A nanobody against an ABM domain-containing protein

The starting design is a nanobody modelled with its three binding loops, CDR1 to CDR3, against the helices and strands of an ABM domain-containing protein from the Bacteroidota/Chlorobiota group. Every structure and outcome here is a prediction, and none rests on measured binding.

Target sequence: MRKFLFEITYSINPKMRDEYLGVINQMKEIINAREGIQYSVFESDKSKNNFTEIFLCDSEEVYDKLEEEEHERLNPLNERIVMEFAIQKKTFYTTKHEV

Starting nanobody: QVQLVESGGGLVQAGGSLRLSCAASGNIRRVLEMGWYRQTPGSQRELVATIEYFPSDSAGNTNYVDSVKGRFTISGDNAKNTVYLQMSSLKPEDTAVYYCNLLALIRKFGPAQEYWGQGTQVTVSS

Modelled complex:
Amino acid sequence: MRKFLFEITYSINPKMRDEYLGVINQMKEIINAREGIQYSVFESDKSKNNFTEIFLCDSEEVYDKLEEEEHERLNPLNERIVMEFAIQKKTFYTTKHEV
Amino acid sequence: QVQLVESGGGLVQAGGSLRLSCAASGNIRRVLEMGWYRQTPGSQRELVATIEYFPSDSAGNTNYVDSVKGRFTISGDNAKNTVYLQMSSLKPEDTAVYYCNLLALIRKFGPAQEYWGQGTQVTVSS
């Protein structure tokens, strides 16, 4: 199976940086405990408070299962990113498959 | 795919009223916010009003540009993914194309995505 990469890029409200990083640490703990996925978050060298969430999965099916799951801890954390931290109108994503 | 369908525009005399509606359809995981913007030729699109749908403890929160406060009322119907703009005491300066705006989650981990309607003309004659 080809590996699958899902990336989400956005800037956050600078006033919320510490709280955002706290949420990201919890997201890392939950997602990285699953088999077949590595989750990392990177900050842009050129733009402070601009972040990319990276989901590197063994297959697209692994990603789809995580995406579709009703996860009691993970879903509220992700909703905080969307509603509290990210500057919503300047968010974008990409998907890629391994060659 | 998400589509926005606007209705309710038209020609009205100054002092009159109109009600705009906009319904969102498609595979929407969660509506976060809906709103109305307007644009006149040669100008940038400007905010008129927004209403939040999520999170539920801030659902119903509204925001208006100063020039429409007390005259325009935005409201939403969560069950139908629909937003309304009740426009009263209309002035010739309110003449513009009015665009529906939607901010929504389509995927859990994807970003919120922004969608626009095709626009509906509102013309206020003196």

Residues are numbered sequentially along each chain, without an antibody numbering scheme. In CDR1, binder Arg30 forms a salt bridge with target Glu79. Binder Leu32, with Phe54 and Pro55 of CDR2, gathers around target Met83 on the same helix. In CDR3, Leu105 rests against target Val82, Arg107 and Pro111 meet the strand residue Tyr93, and Lys108 hydrogen-bonds around Glu67. Binder Phe109 nestles among target side chains including Phe55, Leu66 and Leu74.

Each mutant is compared with the parent sequence, the best design so far, and its substitutions are kept only if it does better. Substitutions always refer to the binder.

What happens with p.Phe54Tyr in CDR2 and p.Lys108Asn in CDR3? The modelled interface improves greatly, and this mutant becomes the parent sequence. Where Phe54 met only target Met83, Tyr54 also reaches Glu79 and hydrogen-bonds to Glu84, as its added hydroxyl allows. The shorter Asn108 gives up lysine's bonds to target Asn75 and the Leu66 backbone but retains those to the Glu67 and Glu69 backbone. Nearby, binder Gly110 gains a backbone bond to target Asn78. Either substitution could account for the gain.

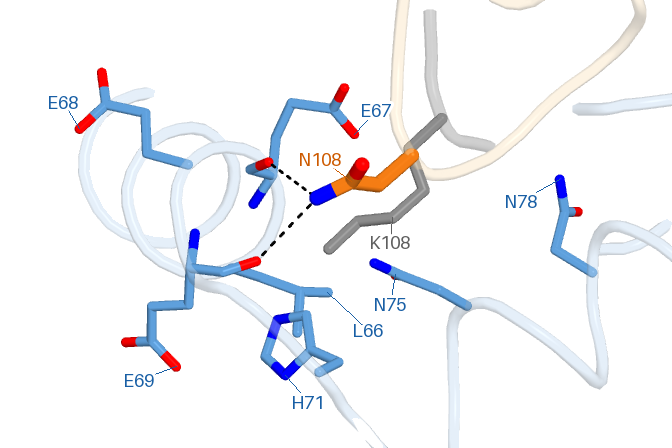
The p.Lys108Asn site near target Leu66, Glu67, Glu69 and Asn75, with the old side chain gray, the new one orange and target residues blue. Here and below, any dashes link polar atoms that lie close in one sampled model; a bond that most other predictions lack is treated as absent in the text.

How does the design respond to p.Arg29His in CDR1 with p.Arg107Tyr in CDR3? It is a poorer predicted binder. Position 29 only grazes the target with either residue. Tyr107 lies against target Phe6, Glu67 and Tyr93 but lacks arginine's hydrogen bond to Tyr93. Both substitutions remove positive charge near target glutamates, which may be the cost.

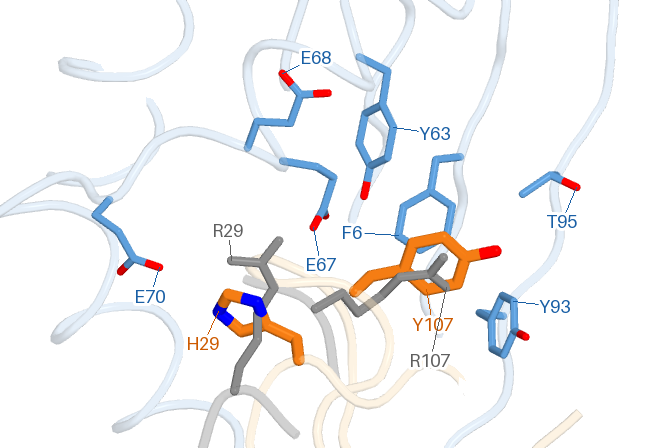
Substitutions p.Arg107Tyr and p.Arg29His with target Phe6, Glu67, Glu68, Glu70 and Tyr93.

What about the neighbouring pair p.Arg107Trp and p.Asn108Thr? The modelled interface deteriorates sharply. The nanobody can no longer be placed reliably, so new contacts cannot be read. Tryptophan brings rigid bulk where arginine bonded to target Tyr93, and threonine may be too short to reproduce asparagine's bonds to the target backbone.

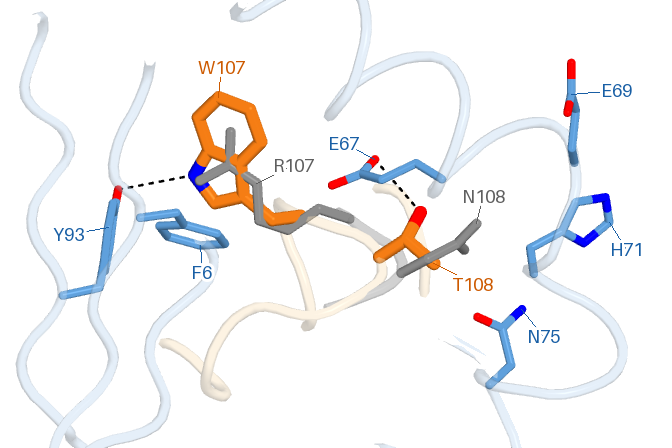
Substitutions p.Asn108Thr and p.Arg107Trp with target Phe6, Glu67, Glu69 and Tyr93.

Where does p.Tyr54Gly lead when p.Asn108Lys restores the original lysine? The mutant is inferior by the score. Gly54 keeps none of tyrosine's contacts with target Glu79, Met83 and Glu84. Lys108 recovers its bond to target Asn75, but the nanobody moves and binder Phe109 loses its backbone bond to Glu67. The two effects cannot be separated.

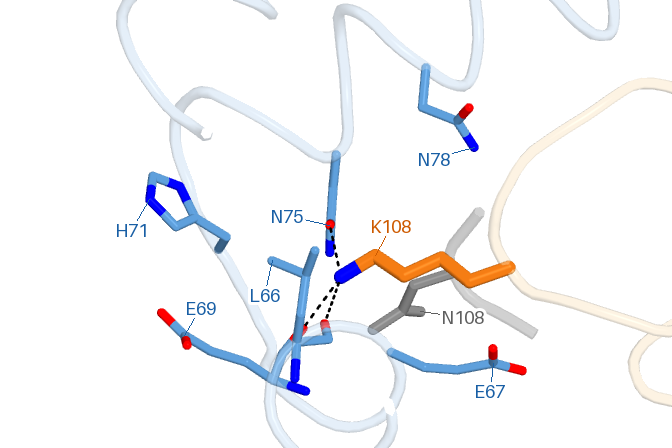
Substitution p.Asn108Lys with target Leu66, Glu67, Glu69, Asn75 and Asn78.

What follows from p.Arg29Ser and p.Tyr54Asp? The modelled interaction gets much weaker, leaving no trustworthy arrangement to inspect. Arg29 only brushed target Glu67 and Glu68, whereas Tyr54 lay against Glu79 and Glu84. An aspartate there could be repelled by those glutamates, and losing the arginine makes the binder more negative still.

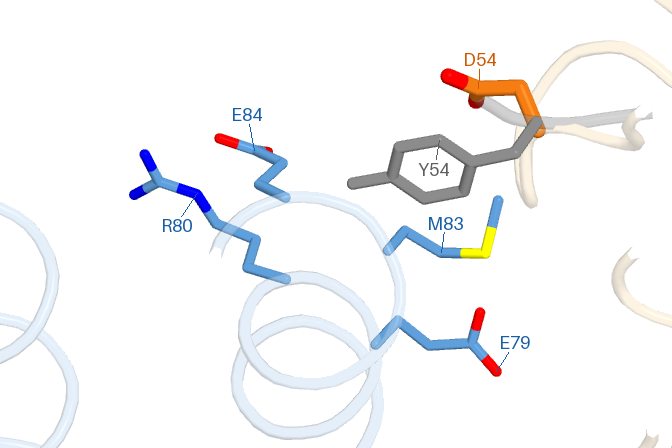
Substitution p.Tyr54Asp with target Glu79, Arg80, Met83 and Glu84.

How do p.Asn108Gly and p.Ala112Ser, both in CDR3, fare? They are predicted to destabilize the complex severely, and its geometry becomes uncertain. Glycine has no side chain to bond to the backbone of target Glu67 and Glu69, and it may loosen the loop. Serine adds polarity where alanine skimmed the hydrophobic target Val82.

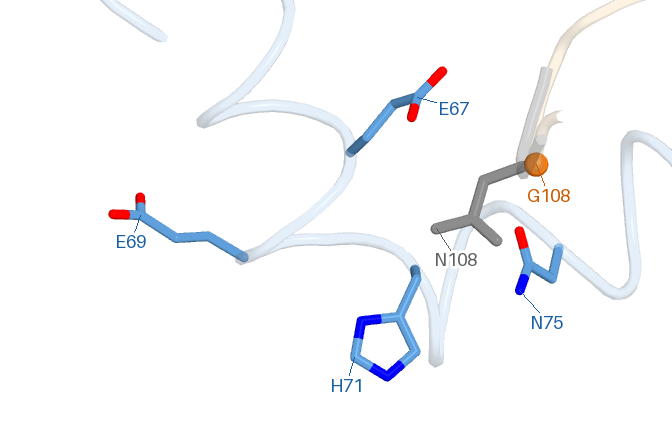
Substitution p.Asn108Gly with target Glu67, Glu69, His71 and Asn75.

What is the effect of p.Leu105Ala with p.Gly110Glu? The result is a far poorer predicted binder with no dependable placement. Alanine shortens a side chain that leaned on target Glu79. Gly110 lay close enough to bond to target Asn78 through its backbone, so glutamate may bring both crowding and unwelcome charge.

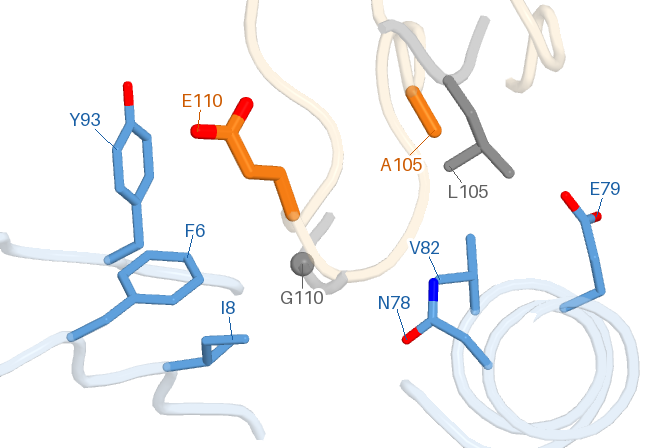
Substitutions p.Gly110Glu and p.Leu105Ala with target Phe6, Asn78, Glu79, Val82 and Tyr93.

And if the substitutions are p.Leu105Phe and p.Arg107Asp? The modelled interface deteriorates badly, and the prediction settles on no convincing complex. Phenylalanine enlarges the side chain beside target Glu79. Aspartate replaces the arginine that bonded to Tyr93 and reverses its charge near target Glu67, making repulsion a plausible contributor.

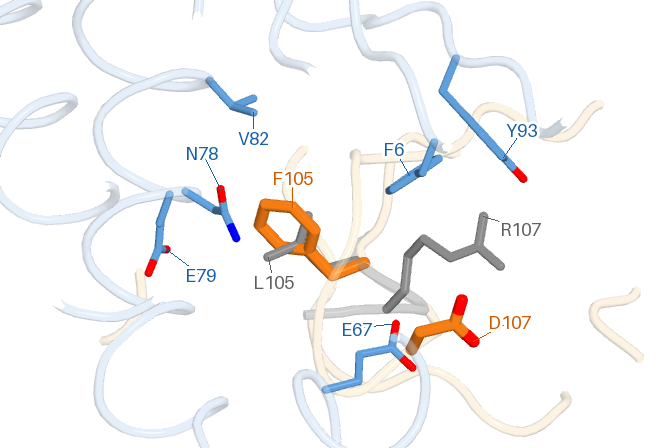
Substitutions p.Leu105Phe and p.Arg107Asp with target Glu67, Glu79, Val82 and Tyr93.

What comes of p.Tyr54Lys together with p.Leu105Val? The modelled interaction gets weaker. Although its charge might seem to suit target Glu79 and Glu84, Lys54 loses tyrosine's contacts with both and only skims Met83. Val105 loses leucine's contact with Glu79 and scarcely reaches Val82. The bonds from binder Arg107 to Tyr93 and Gly110 to Asn78 also disappear.

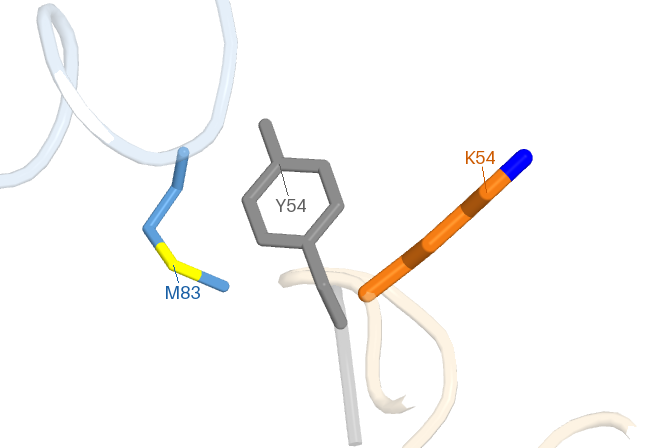
Substitution p.Tyr54Lys beside target Met83, with the old binder laid onto the new pose.

How does p.Arg30Leu in CDR1 combine with p.Gly110Glu? The mutant is far inferior by the score, and its position on the target is unresolved. Leucine cannot make Arg30's salt bridge with target Glu79. Glu110 has now appeared in two heavy losses with different partners, which casts suspicion on it without isolating its effect.

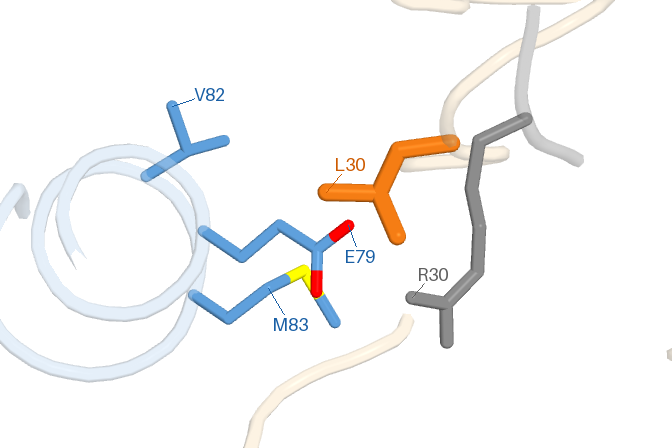
Substitution p.Arg30Leu with target Glu79, Val82 and Met83.

What happens when p.Leu32Glu accompanies p.Tyr54Phe, a return to the starting residue? The pair is predicted to destabilize the complex greatly, and no reliable contacts emerge. Phe54 lacks the hydroxyl for bonding to target Glu84, but the starting design accommodated it. The likelier culprit is Glu32, which puts a charge where leucine covered the nonpolar target Met83.

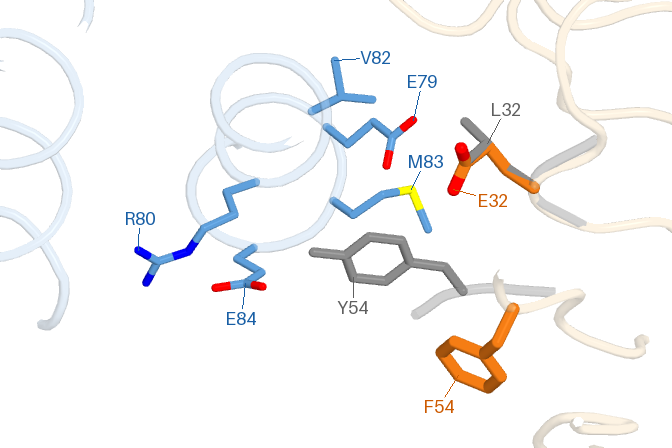
Substitutions p.Tyr54Phe and p.Leu32Glu with target Glu79, Met83 and Glu84, the mutant laid onto the earlier design's pose.

What do the hydrophobic substitutions p.Arg107Ile and p.Pro111Phe do in CDR3? The modelled interface deteriorates. Ile107 touches target Phe6, Glu67 and Tyr93, but its side chain cannot hydrogen-bond. Phe111 meets the same Thr91 and Tyr93 as proline did, while giving up proline's backbone rigidity. Binder Asn108 loses its bond to the Glu69 backbone, perhaps because the loop sits differently.

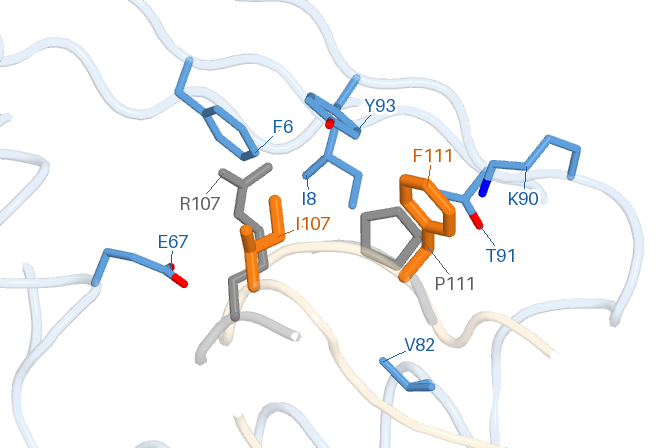
Substitutions p.Pro111Phe and p.Arg107Ile with target Phe6, Glu67, Thr91 and Tyr93.

How does the complex take p.Tyr54Glu and p.Arg107Lys? This mutant is a poorer predicted binder. Glu54 retains only a glancing contact with target Met83 and none with the like-charged Glu79 and Glu84. Lys107 preserves the positive charge and lies along target Glu67, but leaves Tyr93, which arginine's longer, flat-tipped side chain could reach.

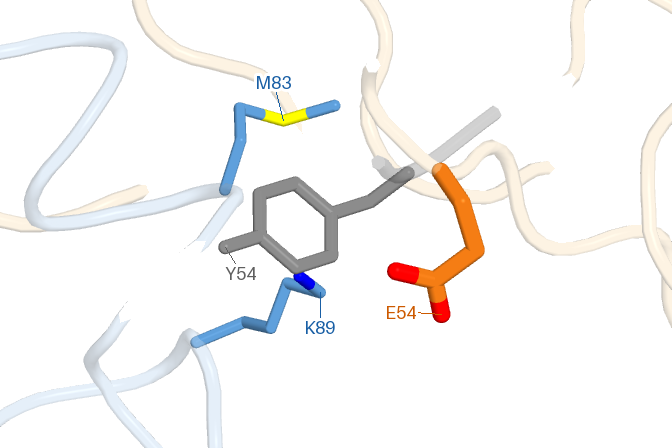
Substitution p.Tyr54Glu with target Met83 and Lys89, the old binder laid onto the new pose.

What results from p.Leu32Trp and p.Arg107His? The modelled interaction gets far weaker. Trp32 adds target Val82 to leucine's Met83 contact, and His107 meets Phe6 and Tyr93 while hydrogen-bonding to Glu67 in place of Tyr93. Elsewhere, binder Tyr54 loses its bond to Glu84 and Asn108 its bond to the Glu69 backbone. These contacts do not readily explain so large a drop.

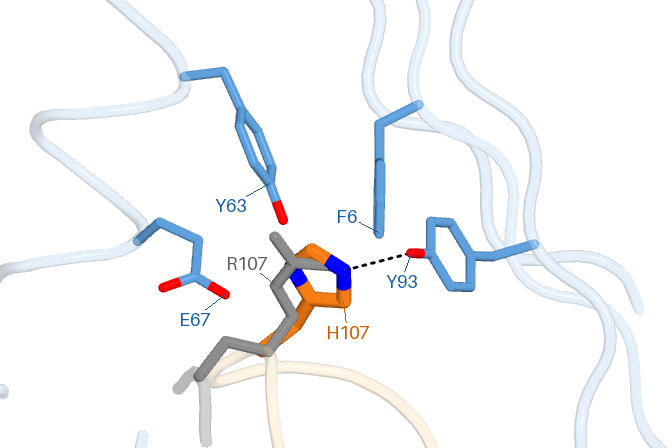
Substitution p.Arg107His with target Phe6, Tyr63, Glu67 and Tyr93.

What if CDR3 carries p.Phe109Ser and p.Pro111Trp? The mutant is greatly inferior by the score. Ser109 hydrogen-bonds to target Tyr63 and Glu67 but abandons the largely hydrophobic pocket of Met27, Phe55, Leu66, His71 and Leu74. Trp111 leaves Tyr93 and spreads across target Ile8, Tyr10, Ile81, Val82, Ala86 and Thr91. That broad new surface apparently cannot make up for an emptied pocket.

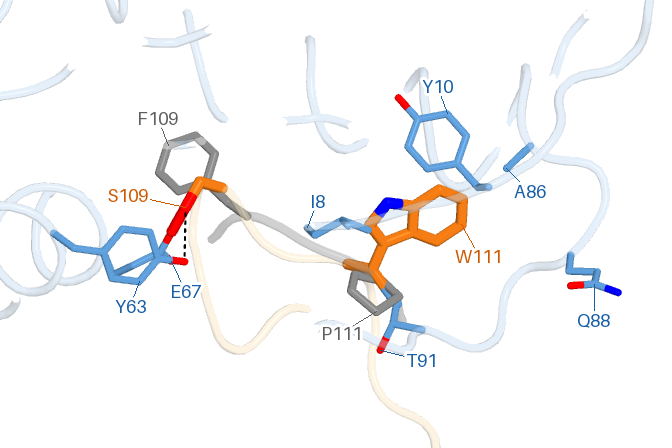
Substitutions p.Phe109Ser and p.Pro111Trp with target Ile8, Tyr10, Tyr63, Glu67 and Thr91.

How do p.Pro55Gly in CDR2 and p.Ala112Leu in CDR3 perform? They are predicted to stabilize the complex, and both enter the parent sequence. Pro55 had no lasting contact in the previous parent, whereas Gly55, which is flexible and has a free backbone NH, hydrogen-bonds to target Glu79. Leu112 extends alanine's light touch on target Val82 into packing against Val82, Met83 and Lys89. Either may help, and the design gains even though binder Tyr54 and Arg107 lose their bonds to Glu84 and Tyr93.

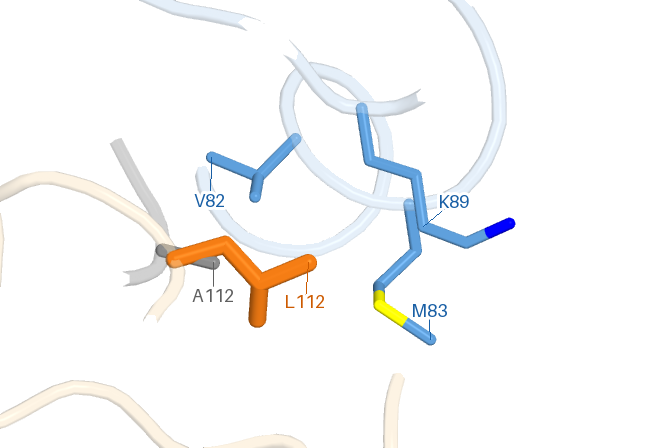
Substitution p.Ala112Leu with target Val82, Met83 and Lys89.

What do p.Arg30Tyr and p.Tyr54Gly do to this parent? The modelled interface holds roughly level, so neither is kept. Tyr30 exchanges the salt bridge with target Glu79 for packing along Glu79, Val82 and Met83, while Gly54 only brushes Met83. The nanobody repositions, pairing the backbone of binder Gly55 with that of Met83 and forming a salt bridge from binder Glu33 to target Lys89. Gains and losses seem to cancel.

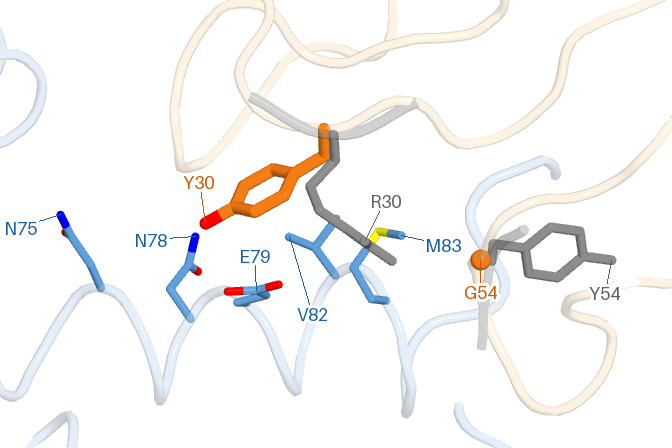
Substitutions p.Arg30Tyr and p.Tyr54Gly with target Glu79, Val82 and Met83, the old binder laid onto the new pose.

And what of p.Tyr54Gly paired with p.Glu52Gly, also in CDR2? The mutant is a better predicted binder and becomes the parent sequence. Position 52 makes no persistent contact before or after, and Gly54 trades tyrosine's packing for a light touch on target Val82 and Met83. The nanobody settles differently, with binder Arg30 reaching Met83 and Leu32 reaching Val82 and Gln88. A more flexible, less acidic CDR2 may permit this fit. Since Gly54 has now accompanied a loss, a tie and a gain, its value appears to depend on the surrounding sequence.

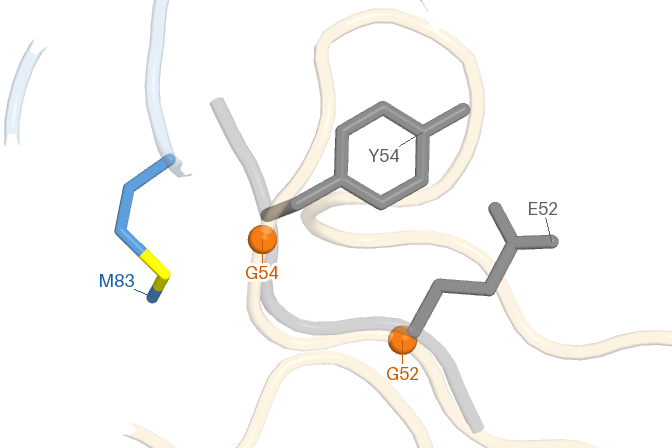
Substitutions p.Tyr54Gly and p.Glu52Gly near target Met83, with the old binder laid onto the new pose.

What is the outcome of p.Gly110Tyr with p.Leu112Asn? The modelled interaction gets weaker, and the parent sequence stays. Tyr110 reaches target Phe6 and hydrogen-bonds to Tyr93, but the backbone bond glycine now made to Glu67 is gone, as is binder Asn108's bond to the Leu66 backbone. Asn112 hardly meets target Gln88, where leucine rested. A side chain at 110 may disturb the loop's close approach, though the lost leucine could matter too.

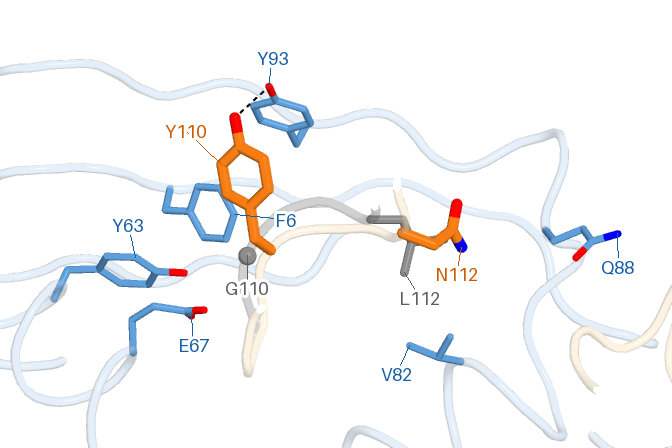
Substitutions p.Gly110Tyr and p.Leu112Asn with target Phe6, Glu67, Gln88 and Tyr93.

The best design overall carries p.Glu52Gly, p.Phe54Gly, p.Pro55Gly, p.Lys108Asn and p.Ala112Leu. It is a far better predicted binder than the start, with a confidently modelled interface.

Its sequence: QVQLVESGGGLVQAGGSLRLSCAASGNIRRVLEMGWYRQTPGSQRELVATIGYGGSDSAGNTNYVDSVKGRFTISGDNAKNTVYLQMSSLKPEDTAVYYCNLLALIRNFGPLQEYWGQGTQVTVSS

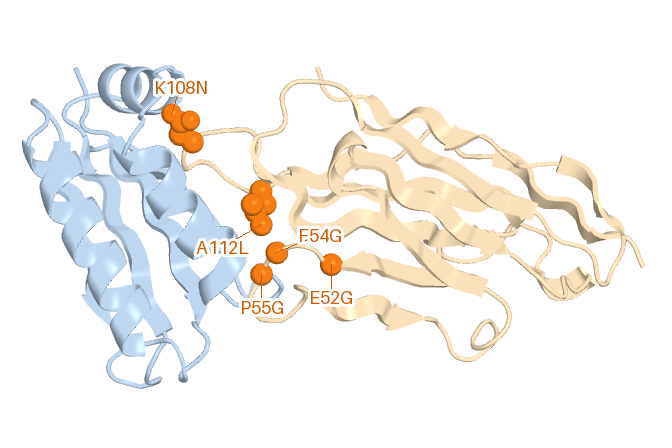
The whole final complex, with the target pale blue, the binder pale orange and the side chains that differ from the start as orange spheres.

The predictions favor a binder whose CDR3 grips the region around target Glu67. That means an aromatic Phe109 among target Phe55, Leu66 and Leu74, an Asn108 bonding to the backbone of Leu66, Glu67 and Glu69, and a Gly110 whose own backbone bonds to Glu67. Beside them, the compact Pro111 rests on target Phe6 and Tyr93, and Leu112 on Gln88.

They also favor positive charge facing the target's acidic residues, with binder Arg29, Arg30 and Arg107 pairing with Glu70, Glu79 and Glu67 respectively, although a mutant with Tyr30 held level. Target Val82 and Met83 suit a moderately sized hydrophobic partner such as Leu32. A glycine-rich CDR2 appears to let binder Gly55 and Ser56 pair with the target backbone at Val82, Met83 and Ala86, while Asp57 bonds to the backbone of Gln88 and Lys89.

With the caution that substitutions always came in pairs, the predictions argue against acidic residues at binder positions 32, 54, 107 and 110, against replacing Arg107, Asn108 or Phe109, and against bulky side chains at 32, 110 and 111, even when they touch more of the target.